The target was a protein from the elephant family (Elephantidae) containing a lipocalin/cytosolic fatty-acid binding domain. Its binding site combined β-strands, bearing aromatic, aliphatic and charged side chains, with loops rich in leucine, lysine and arginine.

Target sequence: MPLGPLWLGLTLLGALQTWAQHPTLVLVPAPALLRVPVQLDFQEEQFQGRWYVLAETENSSKQREPISYYVNTFELLKNHSFRVSSFLKRNNSCDHWIRNLVQQDKPGQFTLDSFRGLGLKRYEMRVVKTDYQRFALVLHTSILATKEGVRASLYARDSQLDPELRGKFLNFIKSLGLTDRHVAFITHDSKRGS

Starting binder, an 84-residue miniprotein: SSEEKEEVLEEIIEALEENLSEEERDEFFEALLGEDKFDIFFFGGGGEFDDYDELFDEILEVAEDNVKDTDLIEKVKELIKRVQ

The two are predicted to dock like this:
Amino acid sequence: MPLGPLWLGLTLLGALQTWAQHPTLVLVPAPALLRVPVQLDFQEEQFQGRWYVLAETENSSKQREPISYYVNTFELLKNHSFRVSSFLKRNNSCDHWIRNLVQQDKPGQFTLDSFRGLGLKRYEMRVVKTDYQRFALVLHTSILATKEGVRASLYARDSQLDPELRGKFLNFIKSLGLTDRHVAFITHDSKRGS
Amino acid sequence: SSEEKEEVLEEIIEALEENLSEEERDEFFEALLGEDKFDIFFFGGGGEFDDYDELFDEILEVAEDNVKDTDLIEKVKELIKRVQ
Repeated sequence: MPLGPLWLGLTLLGALQTWAQHPTLVLVPAPALLRVPVQLDFQEEQFQGRWYVLAETENSSKQREPISYYVNTFELLKNHSFRVSSFLKRNNSCDHWIRNLVQQDKPGQFTLDSFRGLGLKRYEMRVVKTDYQRFALVLHTSILATKEGVRASLYARDSQLDPELRGKFLNFIKSLGLTDRHVAFITHDSKRGS
Repeated sequence: SSEEKEEVLEEIIEALEENLSEEERDEFFEALLGEDKFDIFFFGGGGEFDDYDELFDEILEVAEDNVKDTDLIEKVKELIKRVQ
């Protein structure tokens, strides 16, 4: 469903446009998120390095240029936080940002070392499951004022998506009550994207 | 203080969310950040601001350009003044 004049899906309001259209707001109620597991005995040193983002749930029905390259690189710091560098490329843009993620109550749960502007009240990255050498299932949740957003992601060490990892991700999002109609699979066909 | 400005920013965002229609709110945040930049902020942990005063100026400029509710714009101005 487009947000501009091109697409106004169902009823011209489409998919609860207020919350579903905003890329970060709520497509799916979040009660199941309280019970999402964290990777047992999370090993921070083994999680270091490069992770390609092969898939993520979309929180907006608006048309956007597809992502052609998306990498997160994790560096463990002496204080056991991660410095994370991200590159995200679309056909007409390239974004790079860095943040520090500090562990919360359990290893494998992270928040930002400082809150950002625009009223962000909560930010969590959770490593739900990983084997460290092939894949990770990751969940992000954020709260801005009264709005809550969730995003599930598939990380992989290899830029190529194989059927096994695709299946793992689809099962993961179904177990969260998320819909597979709003999944973006990211194709990394070159050194820097697409 | 930095903490006071952060609290004011939260109040501004709440006021915008409470008083704008769904369409107006989407237009505001698209004008302020762009959909891709907001995604980076909200899920990616990016978007650290160098200067709250610059951010407040941008918020007010976008509100004056895109928000029809003049009482809301005045409320935003009042909130910003509390920390300037």

All structures were computer models, and all effects on binding were predicted from them rather than measured. Each mutant was built on the baseline, the best design up to that point. Changed residues belonged to the binder, and the partners they touched to the target.

## Mutant 1

Serine stood in place of Phe42, a loop residue that had rested against the target's Leu120, Ser142 and Leu144. Proline replaced Leu9, which had touched Gly117 and Leu118, while arginine replaced Glu14 and glutamine Glu22.

Against the target, these changes made for a worse predicted binder, and no reliable pose emerged. Loss of the ring and a proline within the first helix were both plausible causes.

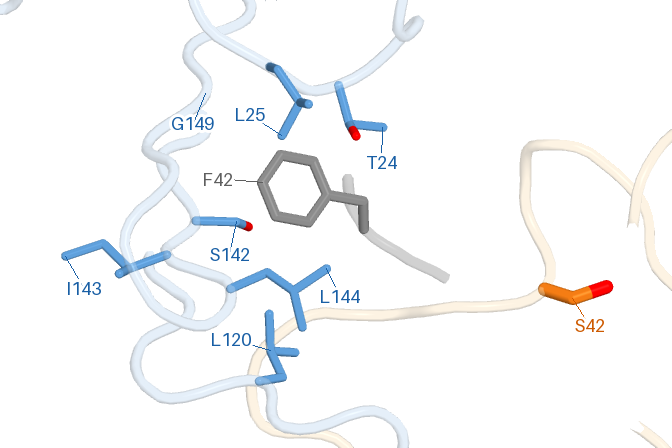
Serine (orange) in place of Phe42 (gray), overlaid on the baseline pose, with target residues (blue) including Leu120, Ser142 and Leu144. Each close-up shows one of several predicted models, with close polar atoms joined by dashes; the text goes by what most predictions agree on, which may be fewer bonds.

## Mutant 2

Asparagine took the place of Phe43, which had lain against Asn59 and the strand from Gly149 to Arg151. Leucine replaced Phe38 and valine Ile13, partners of Leu144 and Leu118 respectively, and serine replaced Gly45.

Benchmarked against the baseline, the mutant ranked lower for predicted binding. It could not be placed with confidence, perhaps because three hydrophobic side chains had shrunk at once.

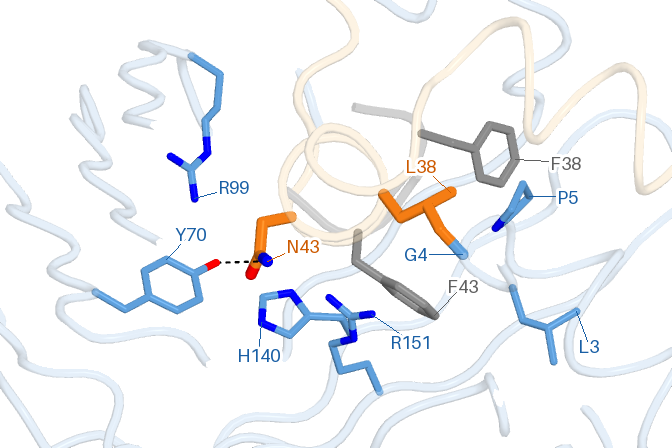
Asparagine in place of Phe43 and leucine in place of Phe38, with target Tyr70, Arg99, His140 and Arg151.

## Mutant 3

Glutamine was put in place of Phe42, beside target Leu144, and phenylalanine in place of Gly44, whose backbone had hydrogen-bonded to Trp97 and Arg99. Asparagine replaced Glu22 and serine Phe29, neither a steady contact.

Predicted engagement of the target waned, and the binding geometry was uncertain. The loop may have missed its ring at position 42 or lacked room for one at position 44.

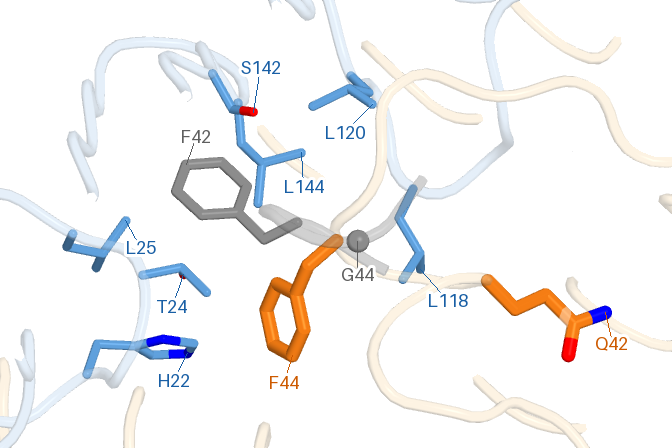
Glutamine in place of Phe42 and phenylalanine in place of Gly44, overlaid on the baseline pose, with target Leu118, Leu120 and Leu144.

## Mutant 4

Histidine stood in place of Asp39, which had formed a salt bridge with Arg151 while lying near the target's like-charged Glu56. Methionine replaced Ile13, on Leu118, and glutamine the peripheral Asp26.

Carrying these changes, the binder was predicted to bind like the baseline, which was retained. In a shifted pose, Met13 still touched Leu118, and His39 hydrogen-bonded to Arg151 and leaned on Arg64. Relief of repulsion may have offset the lost salt bridge.

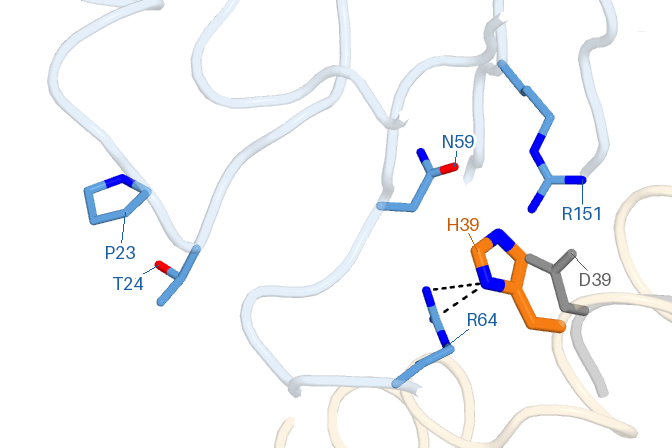
Histidine in place of Asp39, with target Asn59, Arg64 and Arg151.

## Mutant 5

Tyrosine took the place of Phe43, against Val150 and Arg151, and leucine that of Arg25, near the like-charged Lys147. Methionine replaced Leu33, a partner of Leu118, and proline replaced Glu22.

The changes made for an essentially unchanged binder in the prediction and were not kept. The pose, however, was different: Tyr43 hydrogen-bonded to Glu56 and lay against Trp97 and His140, Leu25 met Ala145, and Met33 met Leu144. One set of contacts had apparently been traded for a comparable one.

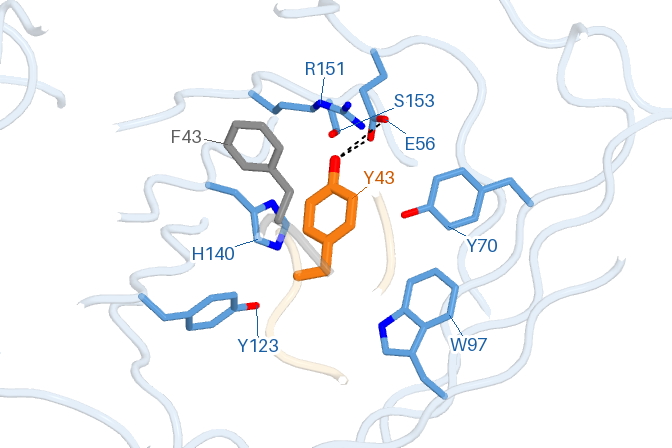
Tyrosine in place of Phe43, with target Glu56, Trp97 and His140.

## Mutant 6

Lysine stood in place of Phe42 and valine in place of Phe38, both neighbours of target Leu144. Alanine replaced Asp36, which had paired with Arg64 and Arg90, and aspartate replaced Glu35, which had hydrogen-bonded to Ser60.

Set against the baseline, this mutant ranked lower for computed binding and gave no dependable pose. Removing two rings and adding net positive charge probably suited this hydrophobic, arginine-rich site poorly.

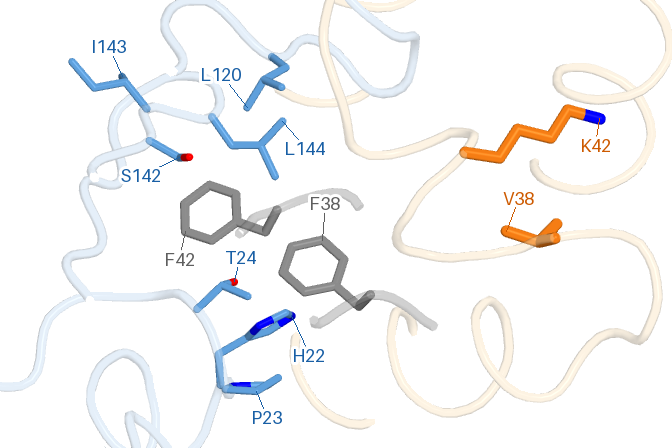
Lysine in place of Phe42 and valine in place of Phe38, overlaid on the baseline pose, with target Leu120, Ser142 and Leu144.

## Mutant 7

Aspartate again stood in place of Glu35, the partner of Ser60, now with arginine in place of Lys37, which had paired with Asp95. Phenylalanine replaced Glu17, against Lys147, and valine replaced Glu22.

Modelled engagement persisted about unchanged, and the baseline stayed. The pose shifted and Arg37 made no lasting contact, but Asp35 paired with Lys62 and Phe17 touched Ala145, possibly in compensation.

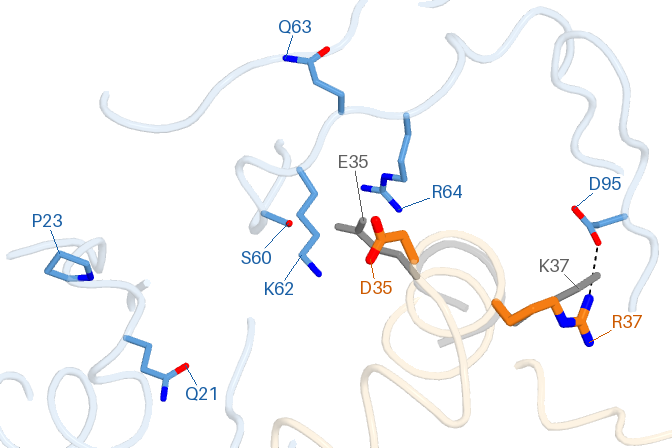
Aspartate in place of Glu35 and arginine in place of Lys37, with target Ser60, Lys62 and Asp95.

## Mutant 8

Tyrosines were put in place of Ile13 and Phe49, both of which had rested on Leu118. Glutamine replaced Glu6, which had grazed Arg116, and leucine replaced Arg25, near Lys147.

With these changes, the binder was predicted to bind far better, and it became the baseline. In a shifted pose, Tyr13 spanned Leu118, Gly119 and Ala145, while Tyr49 lay against Trp97 and hydrogen-bonded to Asp95. Gln6 settled on Arg116, and Leu25 had no steady partner. A ring bridging two target loops, a new hydrogen bond and reduced repulsion could all have contributed, but none was tested alone.

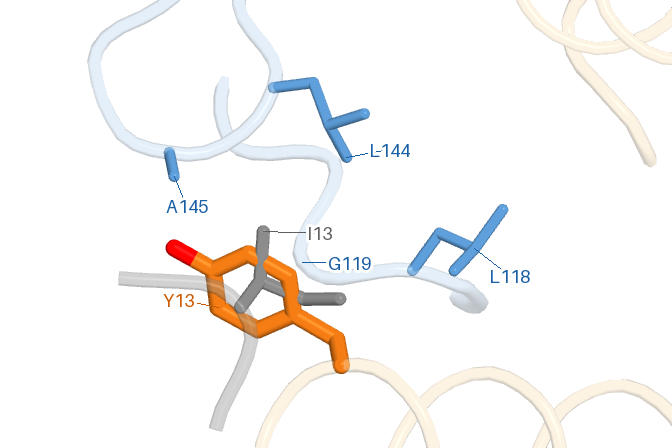
Tyrosine in place of Ile13, with target Leu118, Gly119, Leu144 and Ala145.

## Mutant 9

Glutamine took the place of Gly46, which had skirted Trp97, and tyrosine that of Glu7, which had paired with Arg116. Leucine replaced Phe38, on Leu118 and Leu144, and threonine replaced Asp39, now bridging Arg64 and Arg151.

The combination made for a worse binder in the model. The pose shifted, and Gln46 hydrogen-bonded to the backbone of Ser114 and Arg116, but the other three positions largely disengaged. The lost salt bridges and packing probably outweighed the gain.

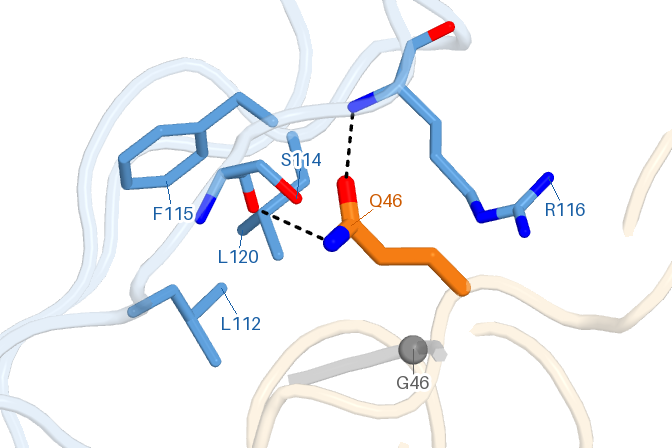
Glutamine in place of Gly46, with target Ser114, Phe115, Arg116 and Leu120.

## Mutant 10

Tryptophan stood in place of Ile40, which had nestled against Leu88, Asp95 and Trp97. Tyrosine replaced Glu35 and glutamine Asp26, the salt-bridge partners of Lys62 and Lys147 respectively, and aspartate replaced Glu3.

Benchmarked against the baseline, the mutant ranked far lower for predicted binding. Trp40 lacked the Leu88 contact, Tyr35 only brushed Lys62, and Gln26 hydrogen-bonded to Thr146. The binder's Tyr49 also lost its hydrogen bond to Asp95. Crowding by the indole and the loss of two ion pairs were possible reasons.

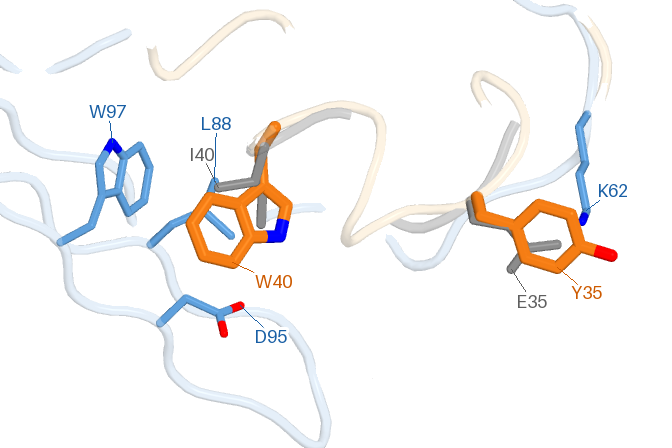
Tryptophan in place of Ile40 and tyrosine in place of Glu35, with target Lys62, Leu88, Asp95 and Trp97.

## Mutant 11

Phenylalanine returned in place of Tyr49, the partner of Asp95 and Trp97. Tyrosine replaced Phe43, against Val150 and Arg151, and leucine replaced Phe29, on Leu144.

Predicted engagement waned sharply. In a shifted pose, Tyr43 again bonded to Glu56 and Leu29 touched Leu118 and Ala145, but Phe49 held no steady contact. Since Tyr43 had been tolerated in mutant 5, the missing hydroxyl at position 49 was a reasonable, though unproven, suspect.

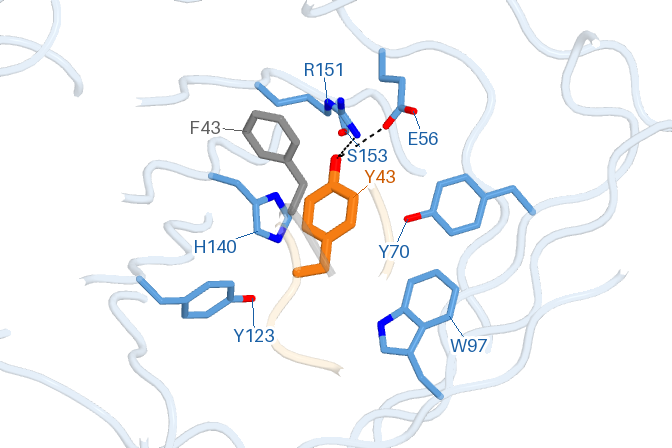
Tyrosine in place of Phe43, with target Glu56, Trp97, His140 and Arg151.

## Mutant 12

Asparagine was put in place of Phe43, along the target's Gly149 to Arg151. Isoleucine replaced Gln6, on Arg116, and lysine replaced Asp50, whose backbone had paired with that of His96.

So altered, the binder was expected to bind worse than the baseline. Ile6 and Lys50 preserved their contacts, whereas Asn43 gave up the ring's packing and hydrogen-bonded to Tyr70 and Arg99. Binder residues Ile40 and Phe42 also lost contacts, suggesting a loosened loop.

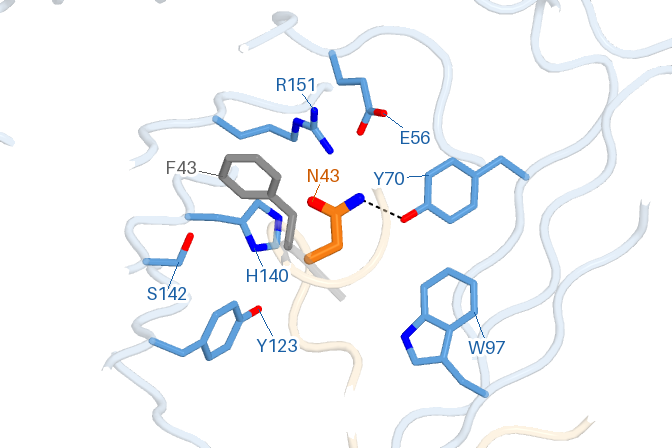
Asparagine in place of Phe43, with target Tyr70, Tyr123 and Arg151.

## Mutant 13

Valine took the place of Phe43 on the same strand, and glutamate that of Asp39, between Arg64 and Arg151. Histidine replaced Glu10 and glycine Lys37, which had paired with Arg116 and Asp95 respectively.

Against the target, these changes made for a far worse predicted binder. With no trustworthy pose, the cause remained uncertain, although a ring and three salt-bridging residues had been altered together.

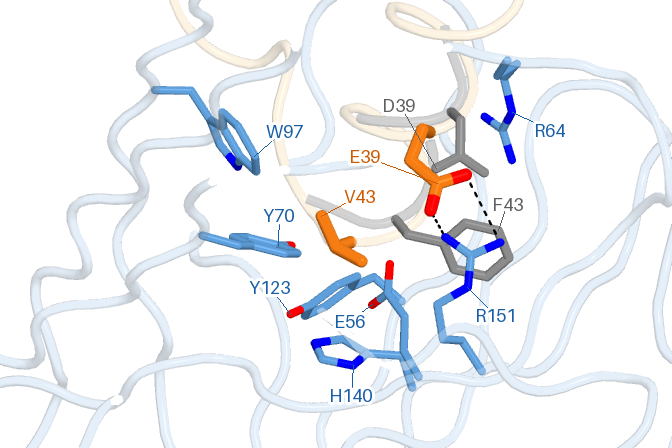
Valine in place of Phe43 and glutamate in place of Asp39, with target Glu56, Arg64 and Arg151.

## Mutant 14

Valine stood in place of Glu48, whose backbone had hydrogen-bonded to that of Ile98. Asparagine replaced Lys37, the partner of Asp95, and histidine the unengaged Glu22.

Compared with the baseline, the mutant ranked far lower for computed binding. The pose shifted and His22 reached Thr146, but neither Asn37 nor Val48 kept a steady partner. The binder had probably lost two ties to the same target strand.

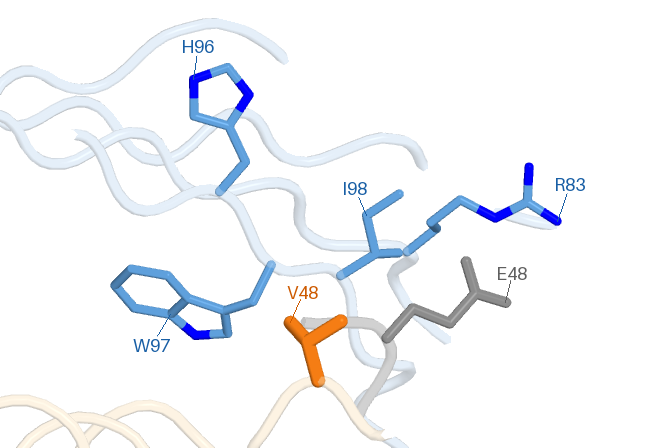
Valine in place of Glu48, with target His96, Trp97 and Ile98.

## Mutant 15

Tyrosine was put in place of Phe42, which had touched Ser142, Leu144 and Gly149. Aspartate replaced Glu30, in glancing contact with Lys147, and glutamate replaced Gly34, whose backbone had bonded to Arg64.

Carrying these changes, the binder was predicted to bind better, and it became the baseline. The pose shifted, and Tyr42 moved among Tyr70, Leu88 and Trp97, hydrogen-bonding to Glu56. Asp30 formed a salt bridge with Lys147, and Glu34 engaged Lys62. A hydrophobic recess containing a carboxylate plausibly suited tyrosine, though the other changes may have shared the credit.

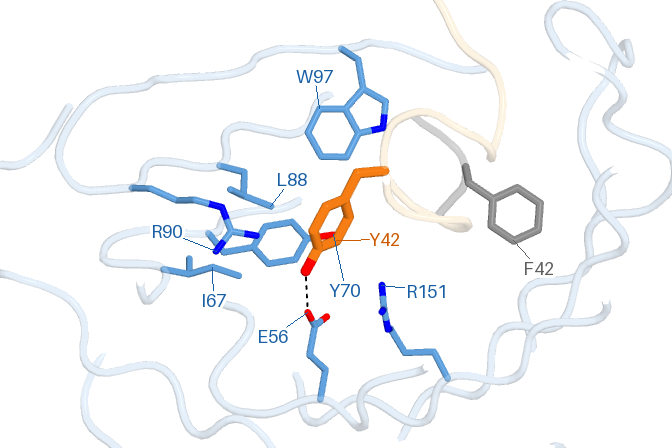
Tyrosine in place of Phe42, the earlier binder overlaid on the new pose, with target Glu56, Tyr70, Leu88 and Trp97.

## What the predictions favored

Mutant 15, which also carried the changes of mutant 8, was the best design overall. It had a confidently modelled interface and ranked far above the start for predicted binding.

Final sequence: SSEEKQEVLEEIYEALEENLSEEELDEFFDALLEEDKFDIFYFGGGGEYDDYDELFDEILEVAEDNVKDTDLIEKVKELIKRVQ

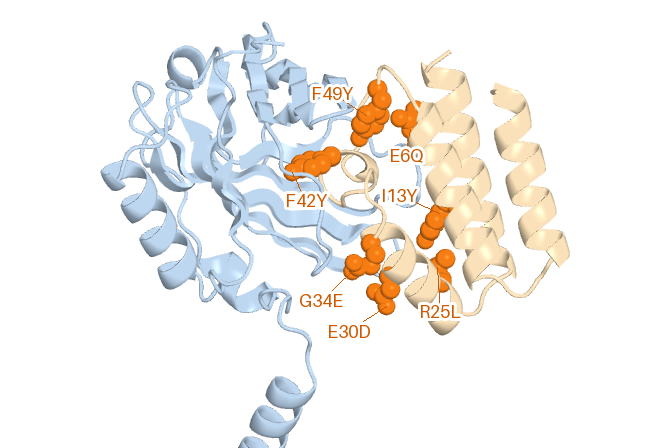
The final complex, with the target pale blue, the binder pale orange and side chains differing from the start as orange spheres.

The predictions favored an aromatic binder loop set against the target's strands. In the final model, Phe38 covered Leu118 and Leu144, Phe41 lay across His140 to Ser142 and Gly149 to Arg151, Tyr42 reached Glu56, Phe43 touched Asp95, and Tyr49 rested on Trp97. From the helices, Tyr13 and Phe29 added rings against Leu118 and Ala145.

Around this core, complementary charge was preferred. The binder's Glu3 and Glu10 paired with Arg116, Asp26 and Asp30 with Lys147, Asp39 with Arg64 and Arg151, and Lys37 with Asp95. Backbone hydrogen bonds tied positions 48 and 50 to Ile98 and His96.

Because changes always came in groups, individual contributions remained inferences. On that footing, the predictions favored keeping tyrosine at binder positions 13, 42 and 49, and avoiding non-aromatic residues at 38, 42 and 43, added bulk at 40 and 44, and the loss of several salt bridges at once.